Side-chain substitutions in a nanobody against a Mesorhizobium DUF2249 protein

A surface that mixes aliphatic side chains with carboxylates poses two chemical problems at once: a binder must shield the nonpolar groups from water while leaving the acids solvated or supplying them with polar partners. The site examined here, on a DUF2249 domain-containing protein from an unclassified Mesorhizobium, was of this kind. Leucine, valine and glutamate lay together on its strands, bordered by largely polar loops.

Target sequence: MGGKSPANFNEEQQDEPYDVRRLHAARKQSAIMSMFDGLEPGQTFSVILDFDPGRLMRQCEASFAGDLVWVCLEIGPPEWLIEIGKRETAR

Starting nanobody (VHH) sequence: QLQLVESGGGLVQAGGSLRLSCTASGSTNNMGWFRQGPGKEREFVAYIFRRSGYAYYADSVKGRFTISRDNAKNTLYLQMNSLKSEDTAVYYCAARRPGSPKGLVWGKGTRVTVSS

Every structure and binding outcome described here was predicted by computation, and none was measured. Residues are numbered sequentially along each chain, without an antibody numbering scheme.

In the starting model, binder residues F34, F44, Y47 and L104 gathered around target L73, while binder F49, R51, S52 and Y54 met the target loop from D15 to P17. Each mutant was made from, and compared with, the current lead, meaning the best design up to that point.

1. Substitution of R to L at position 51 made predicted affinity fall sharply. In the starting design, binder R51 lay against target D15 and hydrogen-bonded to it through the main chain, whereas the mutant could not be placed reliably on the target. Leucine retains the main-chain groups, so the loss probably reflected an uncharged, branched side chain being a poor match for this acidic loop.

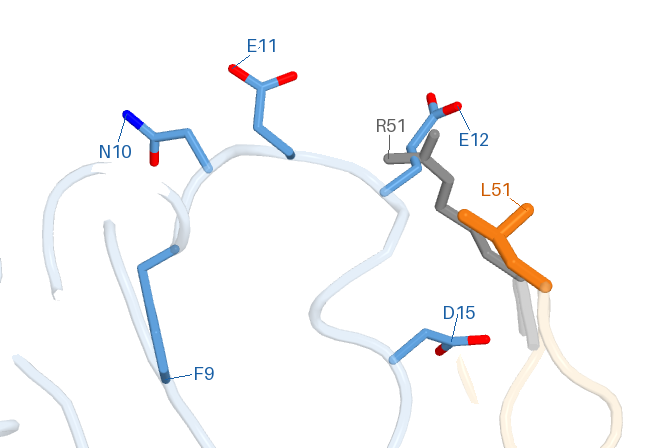
R to L at binder position 51, with the old side chain in gray, the new one in orange, and target F9, N10, E11, E12 and D15 in blue. In every panel, a dashed line is a polar contact in that particular model; the text follows the consensus of the predictions, so the two can differ.

2. The mutant with R to D at position 51 underperformed the starting design in silico by a wide margin. No dependable binding mode emerged to replace the one in which arginine met target D15. Repulsion was a plausible cause, since the substitution brought a carboxylate to a loop already rich in them.

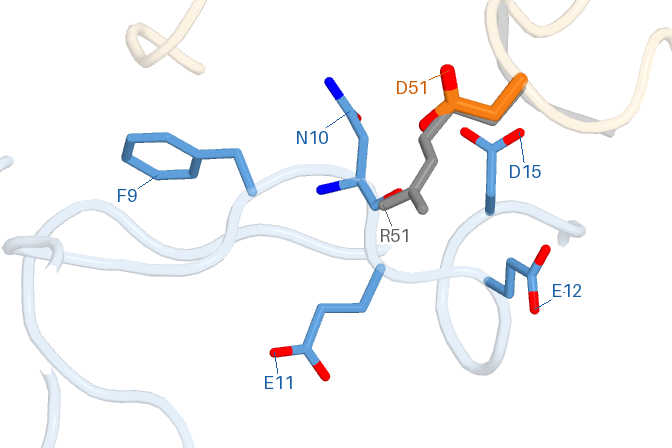
R to D at binder position 51, overlaid on the earlier pose, with target F9, N10, E11, E12 and D15.

3. Together, R to K at position 51 and S to R at position 52 were predicted to be strongly deleterious. Both original residues had hydrogen-bonded to target D15, serine through its side chain as well as its backbone, and the mutant's orientation was uncertain. Positive charge alone appeared insufficient, although the effects of losing the guanidinium at 51 and adding bulk at 52 could not be separated.

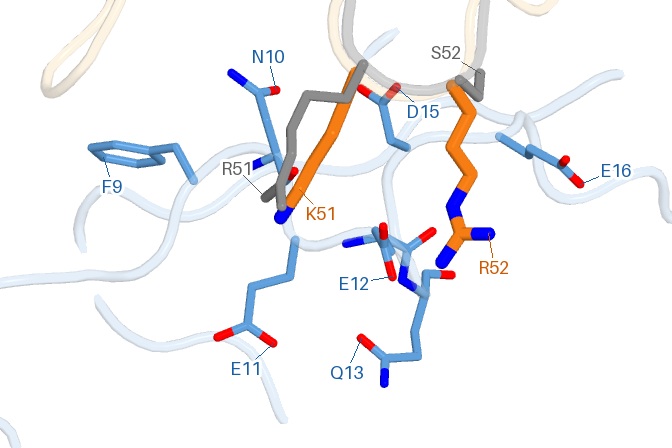
R to K at binder position 51 and S to R at position 52, overlaid on the earlier pose, with target residues including E11, Q13, D15 and E16.

4. With Y to H at position 56, predicted affinity rose, and this mutant became the current lead. The tyrosine had rested against target I48, E74 and L81 and formed hydrogen bonds with E74 and E79. Histidine kept both bonds and the contacts with I48 and L81, giving up only the packing against E74. The smaller polar ring may have fitted more comfortably beside the two glutamates, but the contacts alone did not explain the gain.

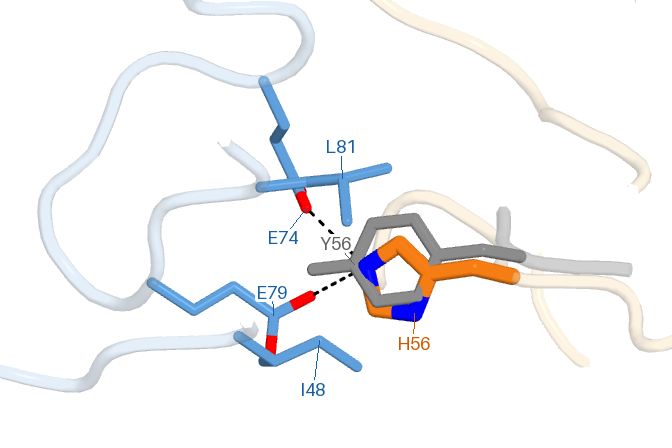
Y to H at binder position 56, with target I48, E74, E79 and L81.

5. A change of R to G at position 96 was predicted to destabilize the complex severely. Binder R96 had formed a salt bridge with E83 on a target strand, and the glycine mutant had no well-defined placement. Removing the entire side chain probably left this part of the strand uncovered and may also have loosened the binder's loop.

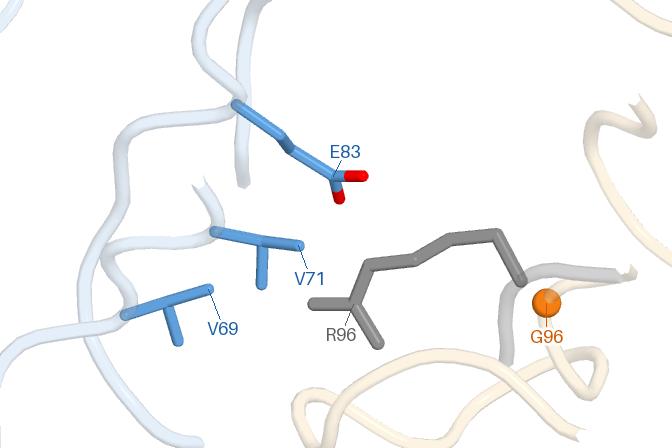
R to G at binder position 96, overlaid on the earlier pose, with target V69, V71 and E83.

6. The mutant carrying R to F at position 96 outperformed the current lead in silico and replaced it, with H56 retained. The salt bridge to target E83 gave way to an aromatic ring lying against target V71, L73 and E83. The nanobody also shifted, so that binder Y47 gained a hydrogen bond to E83 and binder S52 lost the one from its backbone to target D15. Wider nonpolar coverage, with a new partner for the glutamate, apparently more than repaid the lost ion pair.

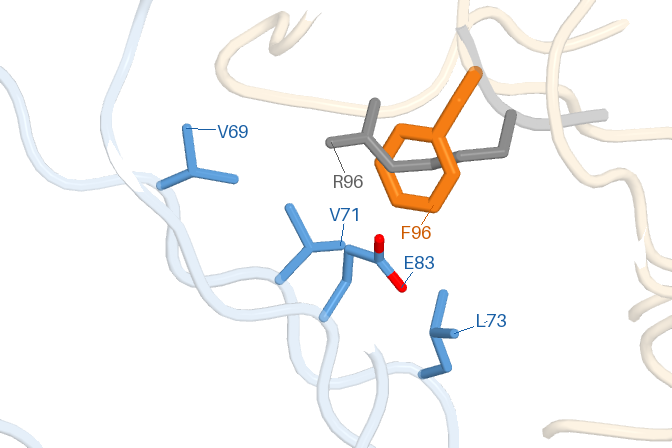
R to F at binder position 96, with target V69, V71, L73 and E83.

7. Predicted affinity was much lower when Y to M at position 47 was combined with R to H at position 51. Binder Y47 had covered target L73 and L81 and bonded to E83, but methionine only grazed these residues and S46. Histidine leaned on target Q13, whereas arginine in the current lead had bonded to the backbone of target E11. Binder F96 also lost contact with target V71. Either substitution, or both, could have been responsible.

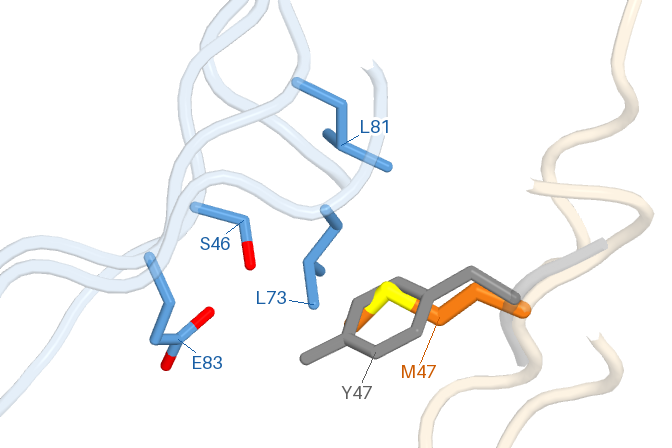
Y to M at binder position 47, with target S46, L73, L81 and E83.

8. The pairing of G to H at position 99 with S to N at position 100 was predicted to be beneficial, and both joined H56 and F96 in the current lead. Glycine had scarcely reached target G42 and E88, whereas histidine formed a hydrogen bond with E88. Asparagine preserved serine's bond to the E88 backbone, packed against G42 and E88, and used its own main chain to bond to target R87 and the backbone of G42. This richer polar network probably underlay the gain, which could not be assigned to either substitution alone.

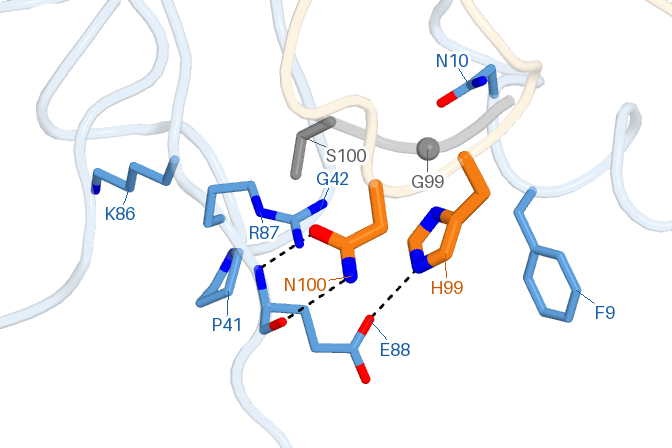
G to H at binder position 99 and S to N at position 100, with target residues including N10, G42, R87 and E88.

9. Predicted affinity fell with N to K at position 100. Lysine made only glancing contact with target E88 and reproduced none of asparagine's hydrogen bonds. Binder P101 gained a contact with target G42, evidently too little to compensate. A short, neutral polar group seemed better suited than a long cation to a position so close to the target backbone.

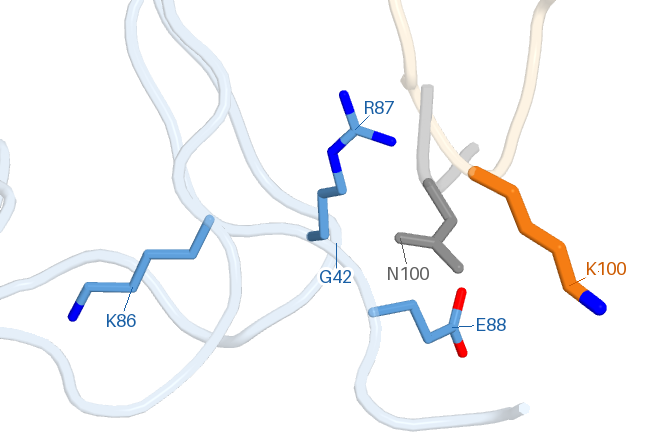
N to K at binder position 100, with target G42, K86, R87 and E88.

10. Substitution of Y to R at position 47 was predicted to be highly deleterious. Tyrosine had combined packing on target L73 and L81 with a hydrogen bond to E83, and no trustworthy complex was obtained with arginine. Although arginine can pair with glutamate, its charge was probably costly to bury over two leucines.

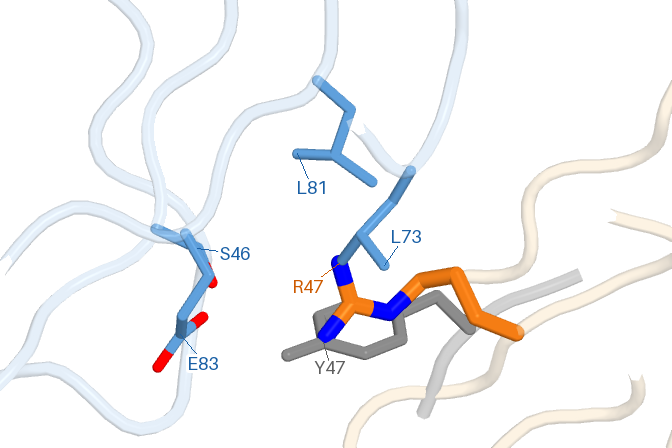
Y to R at binder position 47, with target S46, L73, L81 and E83.

11. A double mutant, Y to T at position 47 and G to L at position 103, greatly underperformed in silico. Of the tyrosine's contacts, threonine kept only a faint one with target L81. Position 103 stayed peripheral, brushing target R87 in place of V71, while binder N100 lost its hold on target G42 and its bond to the E88 backbone. Threonine was probably too short to cover the leucines, but replacing glycine may also have distorted the binder loop.

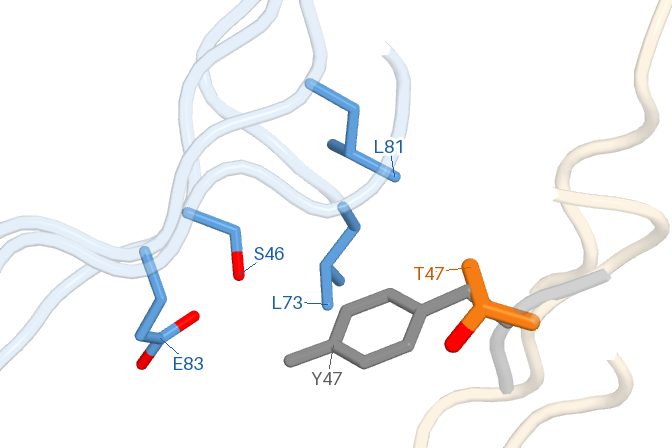
Y to T at binder position 47, with target S46, L73, L81 and E83.

12. When F to K at position 49 accompanied H to L at position 99, predicted affinity fell steeply. Binder F49 had spanned target Q14, D15, E16, P17 and S46, and binder H99 had bonded to target E88. The mutant's position was too uncertain for new contacts to be read, and the loss could not be apportioned between the substitutions.

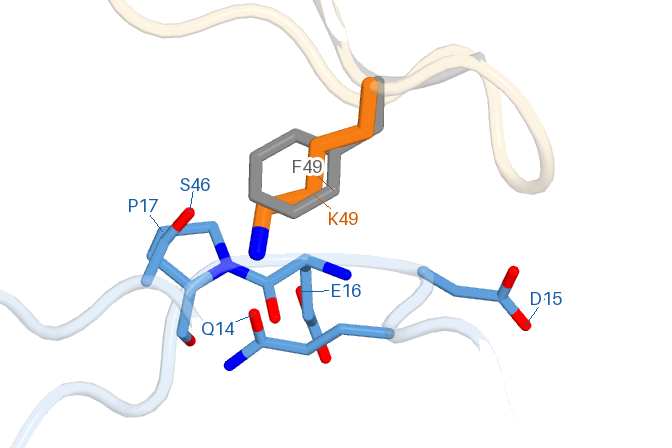
F to K at binder position 49, overlaid on the earlier pose, with target Q14, D15, E16, P17 and S46.

13. On its own, H to L at position 99 was predicted to destabilize the complex greatly. Leucine lost the hydrogen bond to target E88 and found no consistent partner. Because earlier leads had tolerated glycine here without that bond, an unfavorable effect of leucine itself in these polar surroundings may have contributed. The result also meant that the preceding mutant revealed little about lysine at position 49.

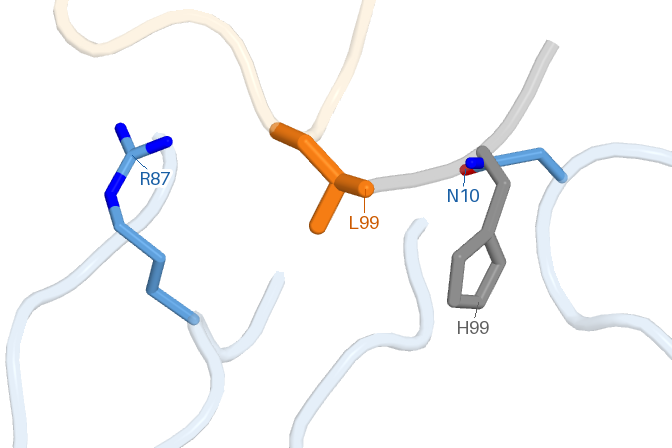
H to L at binder position 99, with the earlier binder overlaid on the new pose and target N10 and R87 drawn.

14. The substitution F to Y at position 96 gave far lower predicted affinity. Phenylalanine had lain against target V71, L73 and E83, yet adding one hydroxyl left the binding mode unresolved. The hydroxyl may have lacked room, or been buried without a hydrogen-bond partner, although no reliable contacts were available to confirm either explanation.

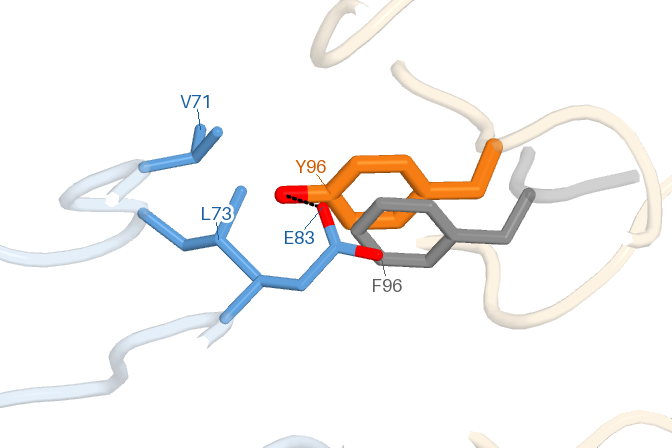
F to Y at binder position 96, with target V71, L73 and E83.

15. A large fall in predicted affinity followed Y to I at position 54. Tyrosine had rested on target E16 and P17, whereas isoleucine made no persistent contact and the nanobody moved on the target. Aromatic rings often stack well against proline, and a β-branched side chain presumably could not offer the same flat face.

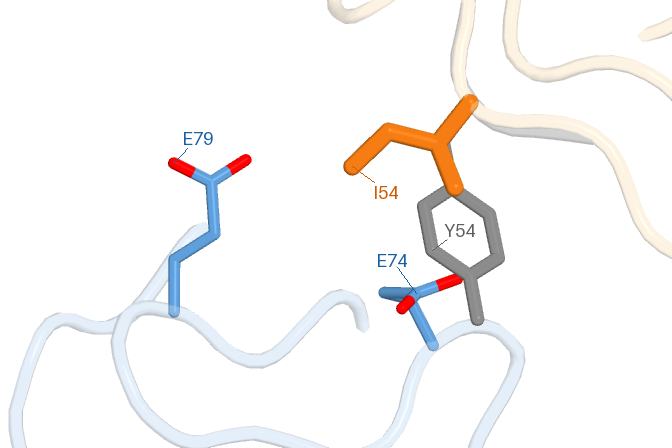
Y to I at binder position 54, with the earlier binder overlaid on the new pose and target E74 and E79 drawn.

16. The mutant with F to L at position 49 underperformed the current lead in silico. Leucine still met target E16 and P17 but no longer reached Q14, D15 or S46, and binder N100 lost its main-chain bond with target G42. Hydrophobicity thus seemed to preserve part of the interaction, with the larger ring providing fuller coverage.

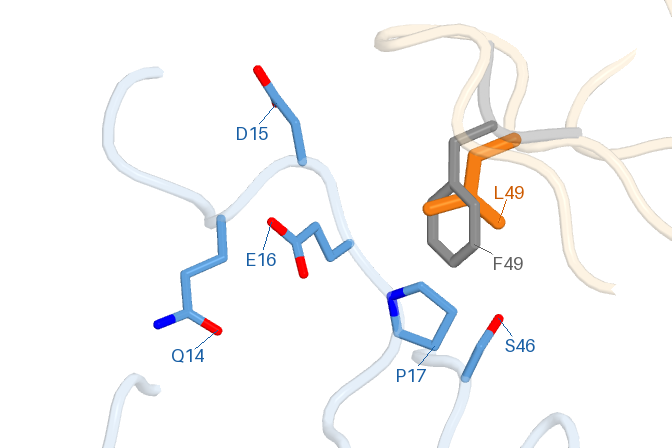
F to L at binder position 49, with target Q14, D15, E16, P17 and S46.

The best design overall was mutant 8, which carried Y to H at position 56, R to F at position 96, G to H at position 99 and S to N at position 100. It far outperformed the starting design in silico, and its interface was modelled with confidence.

Final sequence: QLQLVESGGGLVQAGGSLRLSCTASGSTNNMGWFRQGPGKEREFVAYIFRRSGYAHYADSVKGRFTISRDNAKNTLYLQMNSLKSEDTAVYYCAAFRPHNPKGLVWGKGTRVTVSS

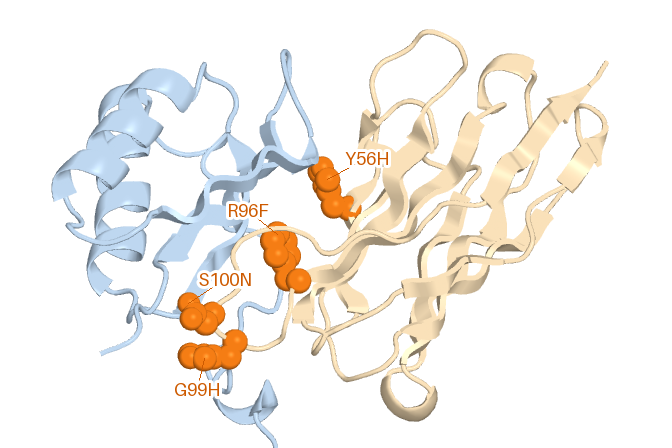
The whole final complex, with the target in pale blue, the binder in pale orange and the side chains that differ from the start as orange spheres.

Taken together, the predictions favored a binder with an aromatic center and polar edges. Binder F34, F44, Y47, F96 and L104 covered the strand patch formed by target V71, L73 and L81. Phenylalanine was preferred at position 96 and tyrosine at 47, where it also bonded to target E83. Along the acidic loop, the models favored aromatic rings at binder positions 49 and 54 against target P17, with arginine at 51 forming a salt bridge to target D15 and bonding to the backbone of E11 and Q13. Binder S52 also engaged D15, but was never varied alone. Compact hydrogen-bonding residues suited the other edges: binder H56 beside target E74 and E79, and binder H99 and N100 beside target E88, with N100 also reaching G42 and R87.

The predictions disfavored leucine or aspartate at binder position 51, aliphatic replacements for the rings at 49 and 54, glycine or tyrosine at 96, and leucine at 99. They also argued against adding positive charge merely because the site is acidic, since arginine at 47 and lysine at 100 each lowered predicted affinity despite a nearby target glutamate.